# Antibody mutations against a Leptospira STAS domain protein

The target, a STAS domain protein from Leptospira: MEYIRKYSYFEIRKKTKAVEIEPLVAEVNDQVLNELNSVLAMAFYETNRHVKLEISKFDTLPFTVIEKLIKYALDLREKNRVLILSKPKPPIRKYIKTFSLEELILIL

The starting antibody Fv, with VH and VL each numbered sequentially: VH: EVQLVQSGAEVKKPGASVKVSCKASGYTFTKYAIHWVRQAPGQGLEWIGGINPFVGNKYYRRKFQGRVTMTADTSTSTVYMELSSLRSEDTAVYYCARTLGPIGTPPSGLGYWGQGTLVTVSS VL: DVQVTQSPSSLSASVGDRVTITCRSSQSVTESDGDNDLSWYLHKPGKAPQLLIYDISNRASGVPDRFSGSGSGTDFTLTISSLQPEDFATYYCLQDYDYPYTFGQGTKVEIK

Backbone model:
């Protein structure tokens, strides 16, 4: 029997090549951020997979989230794993280009 | 239009090495994995391995581990497969193929193929 | 490793025949979201393999309607509803659920 962990603010799909993380909310408050930390840690330590975060619901991302994702991507790269950010809205896509995140994070 | 163009046929002696190139065009090179598949005469298709060009991670079928090296050159959008310590049973057509979906992303399957490179190993 | 076994290894058929090829995997190739990592290929001598069907049942771009795929769990089927002269070839299934990726042995479809 396989146990599936339930999160309040994220849906998780553990696929063979990537762990897919889908936020169920459109804004990142402290509760969402705390749970995001737990989800990212689970994906990092409990799998050897790429990590994909779907960000289509967000108009913006707080800078603290962006800093966390940069560090996370660096940690994954050391393990030959990729952080994938998928479906960014235009404001976030422009932000990604401004900070040259495409060199470290795969943007889809 | 996605295209994969491979280097030309090679004739090698046992014990030598061969390096086959696969130049990609028509898409963002680093977003998709490239896999290598061969077919020896009278045999079926055999997966050799694959490479993700974004970070350069590689996966090899165990029987080729230690003899195969896959590399990617993002400046030329080219993937290479080098097979060393060649044997007569390595005589085959070698194909590169790109996944349908981006790295870690559906759909799975090998959607785009190079034209093939015949490698002949004979004494 | 995930093994895939095709049957039959060869068959003879006439133009217009309905052809069915099966592929069986040694374990499930279904992802946690229901996606299936099984695809079908056509291969003719002197040409590169051609993707026909992905995710069990989706036709690749440009593939005629006479090709269909079905299945679930570990049992999968490629069907050619009315065989055409250009369909005489060898067919392969591929699982890419887990490394190493494995092809079936192939099914050669020959003219009767």
């Amino acid at each position: 029997m396989e146990y599936i962990r339930k999160y309040s603010y994220f849906e998780i799909r553990k696929k063979t090549k990537a762990v897919e993380i889908e936020p169920l909310v459109a804004e990142v408050n402290d509760q969402v951020l705390n749970e995001l930390n737990s989800v990212l840690a689970m994906a990092f330590y409990e799998t050897n997979r790429h990590v994909k975060l779907e960000i289509s619901k967000f108009d913006t991302l707080p800078f603290t989230v962006i800093e966390k994702l940069i560090k996370y991507a660096l940690d994954l790269r050391e393990k030959n794993r990729v952080l994938i950010l998928s479906k960014p809205k235009p404001p976030i896509r422009k932000y990604i280009k401004t900070f040259s995140l495409e060199e470290l994070i795969l943007i889809l | 239009e996605v295209q994969l163009v491979q280097s030309g046929a090679e004739v090698k002696k046992p014990g030598a090495s061969v390096k086959v190139s696969c130049k990609a065009s028509g898409y963002t090179f680093t977003k998709y994995a490239i896999h290598w598949v061969r077919q020896a005469p009278g045999q079926g298709l055999e997966w050799i391995g694959g490479i993700n060009p974004f970070v350069g991670n590689k996966y090899y079928r165990r029987k080729f581990q230690g003899r195969v090296t896959m590399t990617a050159d993002t400046s030329t959008s080219t993937v290479y497969m080098e097979l060393s310590s060649l044997r007569s049973e390595d005589t085959a057509v070698y194909y590169c193929a790109r996944t349908l979906g981006p790295i870690g992303t559906p759909p799975s399957g090998l959607g785009y193929w190079g034209q093939g490179t015949l490698v002949t190993v004979s004494s | 490793d995930v093994q895939v076994t095709q049957s039959p290894s060869s068959l003879s058929a006439s133009v217009g025949d309905r052809v069915t090829i099966t592929c069986r995997s040694s374990q499930s190739v279904t992802e946690s979201d229901g996606d299936n990592d099984l695809s079908w290929y056509l291969h003719k001598p002197g040409k590169a393999p051609q993707l026909l069907i992905y995710d069990i049942s989706n036709r690749a771009s440009g593939v005629p309607d006479r090709f269909s795929g079905s299945g679930s769990g570990t049992d999968f089927t490629l069907t050619i509803s009315s065989l055409q002269p250009e369909d005489f070839a060898t067919y392969y299934c591929l699982q890419d659920y887990d490394y190493p990726y494995t092809f079936g042995q192939g099914t050669k479809v020959e003219i009767k």

All structures and binding outcomes here are computed predictions, not measurements.

## VH F54, VH V55 and the light-chain loops

What happens with VH F54I and VL D33T/D98N? VH F54 rests on target V82, L104, I105 and L106. VL D33 meets target R13 and salt-bridges K15, while VL D98 grazes target K17.

Result: Predicted affinity decreases sharply, and no reliable complex emerges. Losing an aromatic ring or a charge pair could each be responsible.

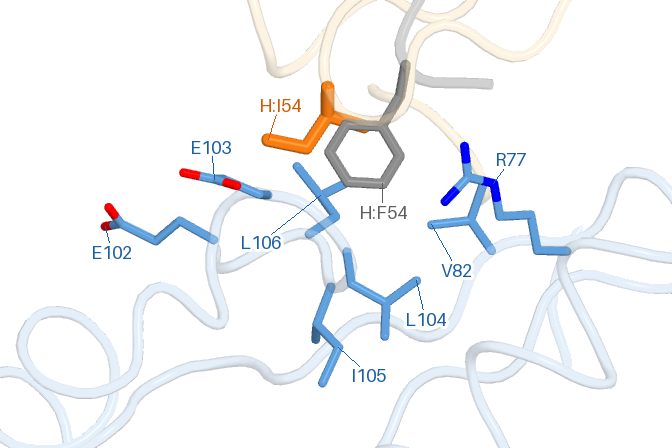
VH F54I near target V82 and L104 to L106, with the old side chain gray, the new orange and target residues blue. Throughout, dashed lines are the polar contacts of just the one model drawn; the text counts only contacts that most of the models share.

What about VH V55D and VL D96A? The valine sits against target V82, and the aspartate's backbone hydrogen-bonds to target K17.

Result: The design ranks about the same, so the baseline stays. Both new residues make only glancing contact, and VL E31 loses its hydrogen bonds to target T16. New contacts, including VH I103 against target L106, may compensate.

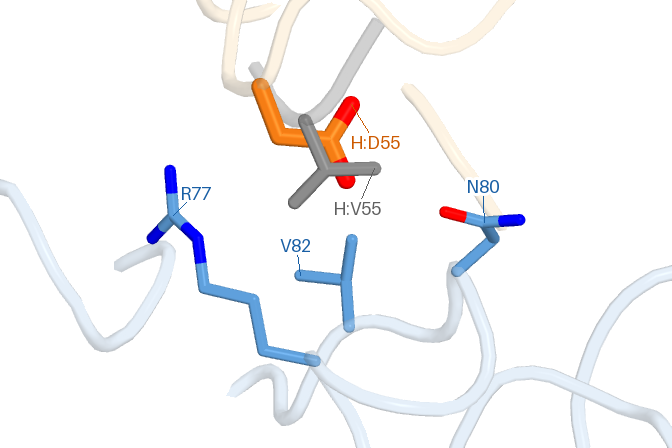
VH V55D beside target R77, N80 and V82.

How does VL D98Y/Y101W fare? VL D98 only brushes target K17, whereas VL Y101 lies against it.

Result: It ranks far worse, with no dependable binding mode. Two larger side chains may crowd the lysine.

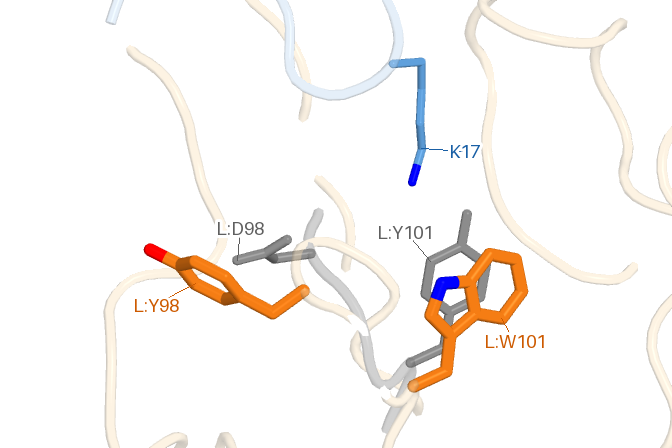
VL D98Y/Y101W around target K17.

And VL D96G/Y101H? Both original residues hold target K17, the first by a backbone hydrogen bond and the second by packing.

Result: The predicted effect is negative. Glycine keeps the bond, which needs no side chain, but histidine scarcely reaches K17. That reduced packing may matter, as may the loss of VL E31's hydrogen bonds to target T16.

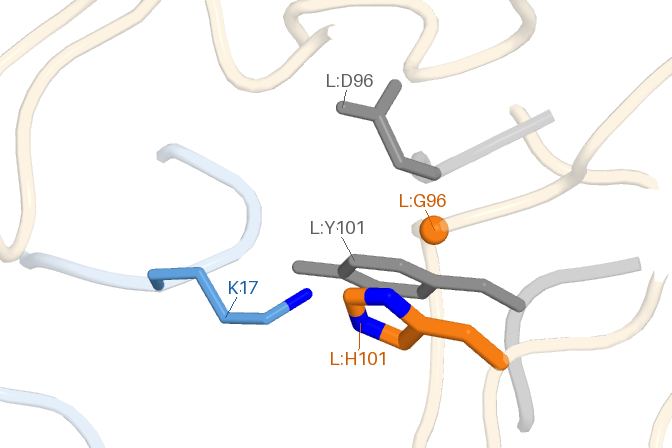
VL D96G/Y101H beside target K17.

What follows from VH F54A and VL D98W? The phenylalanine covers the hydrophobic patch around target V82 and L106, and the aspartate skims target K17.

Result: A much weaker binder is expected, and its placement is uncertain. Alanine probably leaves the patch uncovered, though the tryptophan may also contribute.

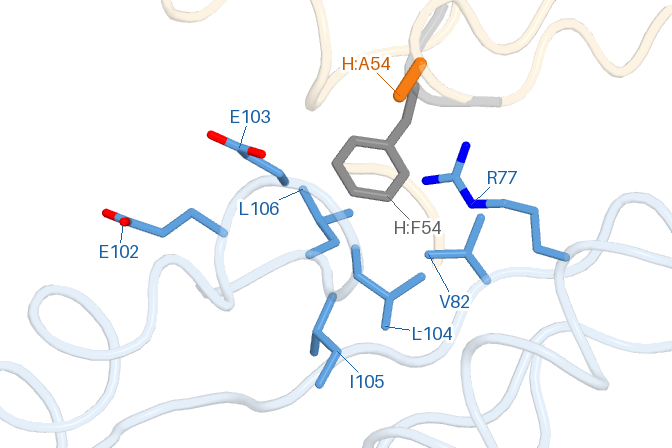
VH F54A, overlaid on the baseline pose, near target V82 and L104 to L106.

## CDR-H3, CDR-L1 and VH K31

What does VH I103V/P106N with VL D33E do? VH I103 lightly contacts target H50, I84 and L106, and VH P106 grazes target K15, E20 and K52. VL D33 pairs with target K15.

Result: Predicted affinity decreases. VH V103 settles against target H50, but VH N106 makes little contact, VL E33 forms no salt bridge, and VH T105 loses its hydrogen bond to target K52. Keeping a charge is apparently insufficient to keep a salt bridge.

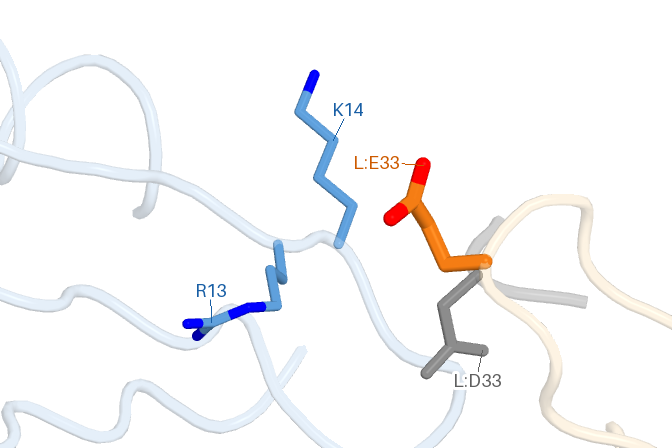
VL D33E near target R13 and K14, with the baseline binder overlaid on the new pose.

Where does VH G104W with VL D33W/Y101D lead? The glycine lies just within reach of target K17, A18, E20, K52 and I84. VL D33 and Y101 engage target K15 and K17, respectively.

Result: This design ranks far worse and finds no convincing pose. Tryptophan may not fit where glycine does, and both lysines lose their original partners.

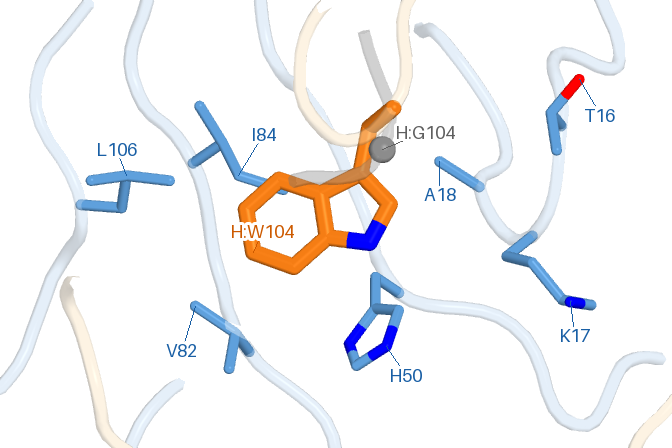
VH G104W among target K17, A18, H50 and I84.

What should we expect from VH K31N and VL D35Y/D98Y? VH K31 lies along target L106 and L108 and hydrogen-bonds to the I107 backbone. VL D35 salt-bridges target K15, and VL D98 brushes target K17.

Result: The predicted effect is strongly negative, with no trustworthy structure. Asparagine may be too short to replace lysine, and tyrosine cannot supply the charge pair.

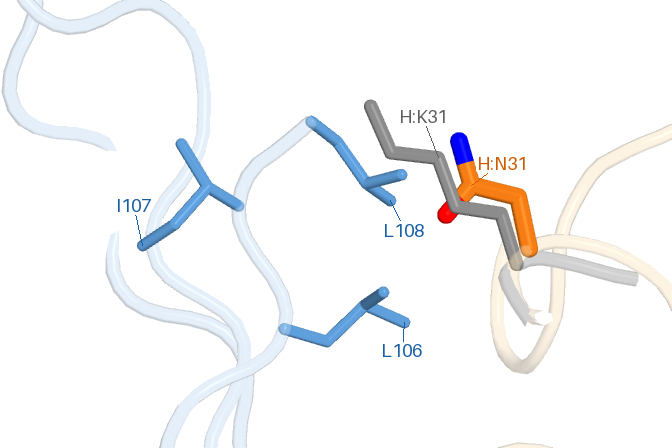
VH K31N beside target L106, I107 and L108.

How about VH K31L/F54Y with VL E31D? The VH residues together cover target V82 and L104 to L108, while VL E31 touches target K15 and hydrogen-bonds to T16.

Result: Predicted affinity decreases greatly, and the antibody cannot be placed reliably. Possible costs include leucine's lack of a side-chain hydrogen-bond donor, burial of the tyrosine hydroxyl and aspartate's shorter reach.

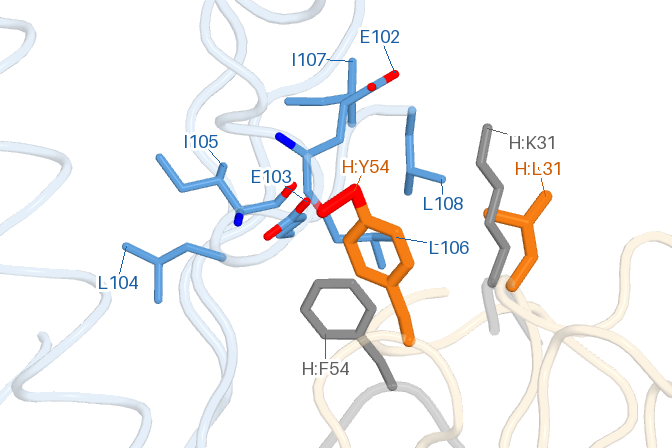
VH K31L/F54Y along target E102 to L108.

## CDR-H2 and the loops around target K17

What comes of VH N57R and VL D37Y? The asparagine rests on target N80, and the aspartate hardly reaches target T16.

Result: The design ranks better and becomes the baseline. VL Y37 lies against target T16 and K17, while VH R57 retains the N80 contact. VL Y101 now hydrogen-bonds to target K17, though VL E31 loses some contact with target T16. The new ring's packing plausibly helps, but neither mutation is tested alone.

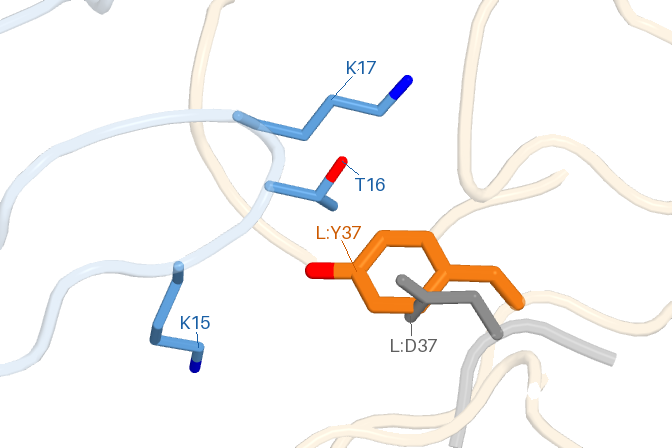
VL D37Y beside target K15, T16 and K17.

What if we add VH P102R/G104Q and VL D33Y? The proline meets target L108, the glycine skirts target K17, A18 and H50, and the aspartate pairs with target K15.

Result: A far weaker binder is expected, without a credible pose. Crowding around CDR-H3 or removal of the salt bridge could explain it.

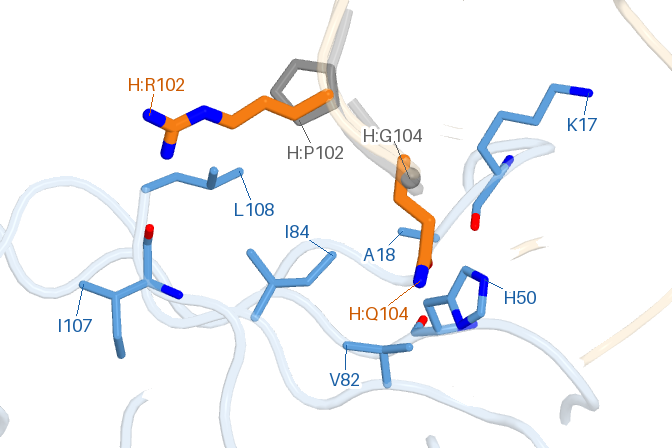
VH P102R/G104Q, overlaid on the baseline pose, near target K17, H50, I84 and L108.

How does the baseline respond to VH P106S and VL D98E? The proline grazes target K52, and the aspartate grazes target T16 and K17.

Result: Predicted affinity is essentially unchanged, and the baseline stands. Serine brushes target K15 and glutamate makes no lasting contact, suggesting that both positions are peripheral.

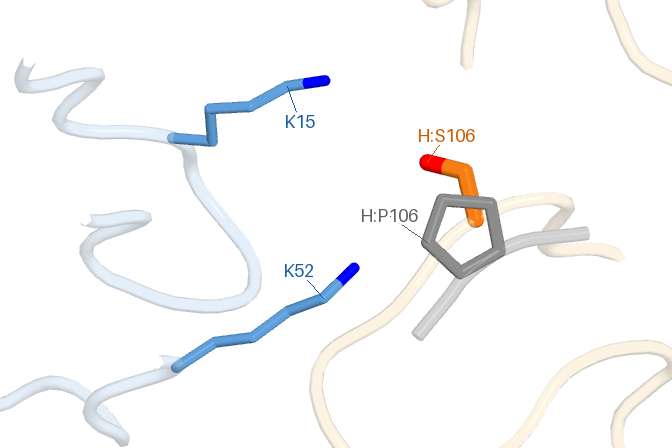
VH P106S near target K15 and K52.

What is the effect of VH N52E/L100G/P106S? VH N52 faintly contacts target H50 and V82, VH L100 has no stable target partner, and VH P106 skims target K52.

Result: Predicted affinity increases substantially, and all three mutations join the baseline. VH E52 hydrogen-bonds to target H50, VH R57 bonds to the backbones of target N48 and N80, and VH I103 meets target V82. Glutamate's extra reach is a plausible cause, although VH G100 and S106, which lack persistent target contacts, may help by reshaping their loop.

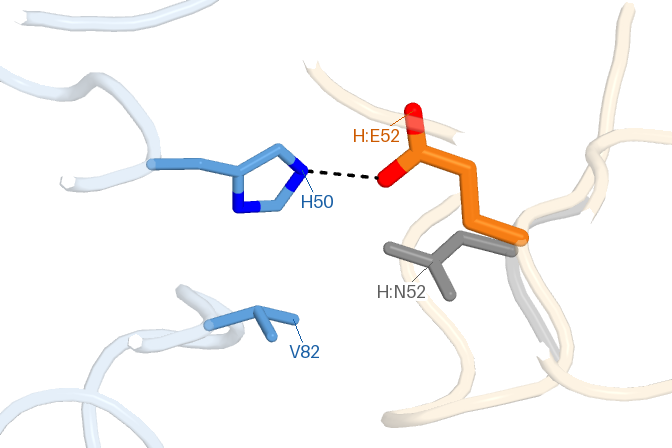
VH N52E beside target H50 and V82.

What happens with VH E52D/R57D/S106L? The glutamate bonds to target H50 and the arginine to the target backbone at N48 and N80. The serine has no regular target contact.

Result: It ranks far worse. Those hydrogen bonds vanish, although VH D57 still touches target N80, and VH L106 stays unengaged. Aspartate is probably too short at VH 52 and cannot donate arginine's hydrogen bonds at VH 57.

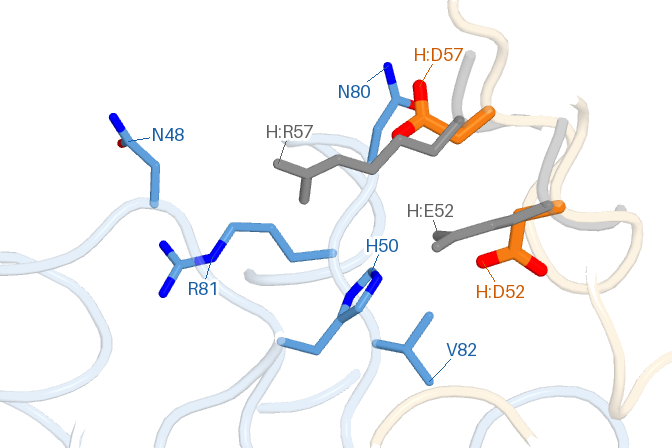
VH E52D/R57D near target N48, H50, N80 and R81.

And VL S32N/Y37T? The serine has no consistent target contact in this baseline, while the tyrosine covers target T16 and K17.

Result: A weaker binder is expected. Neither new residue holds the target, and VL D33 loses its salt bridge to target K15. The tyrosine may therefore help position the whole loop.

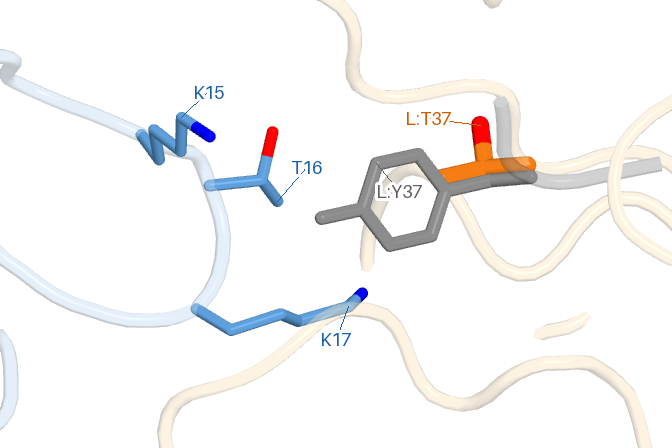
VL Y37T near target K15, T16 and K17.

What does VH E52P/F54W bring? The glutamate hydrogen-bonds to target H50, and the phenylalanine nestles against target V82 and E103 to L106.

Result: The predicted effect is strongly negative, leaving the complex unresolved. Proline cannot make that bond and may distort the loop, while tryptophan may overfill the patch.

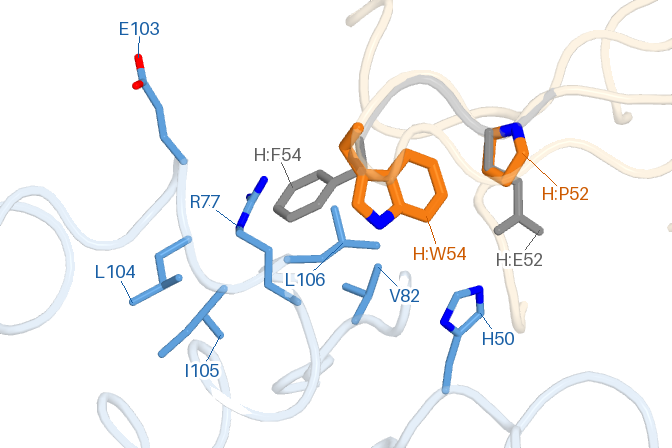
VH E52P/F54W, overlaid on the baseline pose, near target H50, V82 and E103 to L106.

## The whole interface

The best design carries VH N52E/N57R/L100G/P106S and VL D37Y. It ranks far better than the start, with a confidently predicted interface.

Its sequence: VH: EVQLVQSGAEVKKPGASVKVSCKASGYTFTKYAIHWVRQAPGQGLEWIGGIEPFVGRKYYRRKFQGRVTMTADTSTSTVYMELSSLRSEDTAVYYCARTGGPIGTSPSGLGYWGQGTLVTVSS VL: DVQVTQSPSSLSASVGDRVTITCRSSQSVTESDGDNYLSWYLHKPGKAPQLLIYDISNRASGVPDRFSGSGSGTDFTLTISSLQPEDFATYYCLQDYDYPYTFGQGTKVEIK

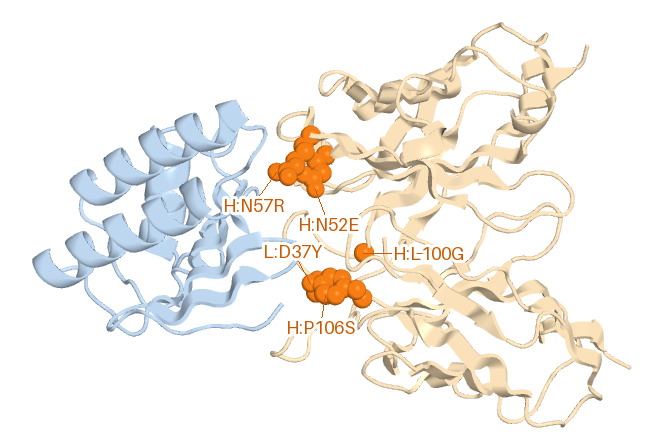
The final complex, with the target pale blue, the binder pale orange and side chains that differ from the start as orange spheres.

On the target's hydrophobic surface around V82 and L104 to L108, the predictions favor phenylalanine at VH 54, supported by nonpolar VH V55, P102 and I103, with VH K31 reaching the target backbone. Nearby, they favor long hydrogen-bonding side chains: glutamate at VH 52 for target H50, and arginine at VH 57 for the backbones of target N48 and N80.

Along the target's basic stretch from R13 to K17, they favor aspartates at VL 33 and 35 for salt bridges, glutamate at VL 31, and tyrosines at VL 37, 97 and 101 for packing and hydrogen bonds.

The predictions argue against replacing VH F54, VH K31, VL D33 or VL Y101, enlarging VH G104, putting aspartates at VH 52 and 57, or placing an aromatic residue at VL 98. Each of those warnings is an inference from designs that carry several mutations together.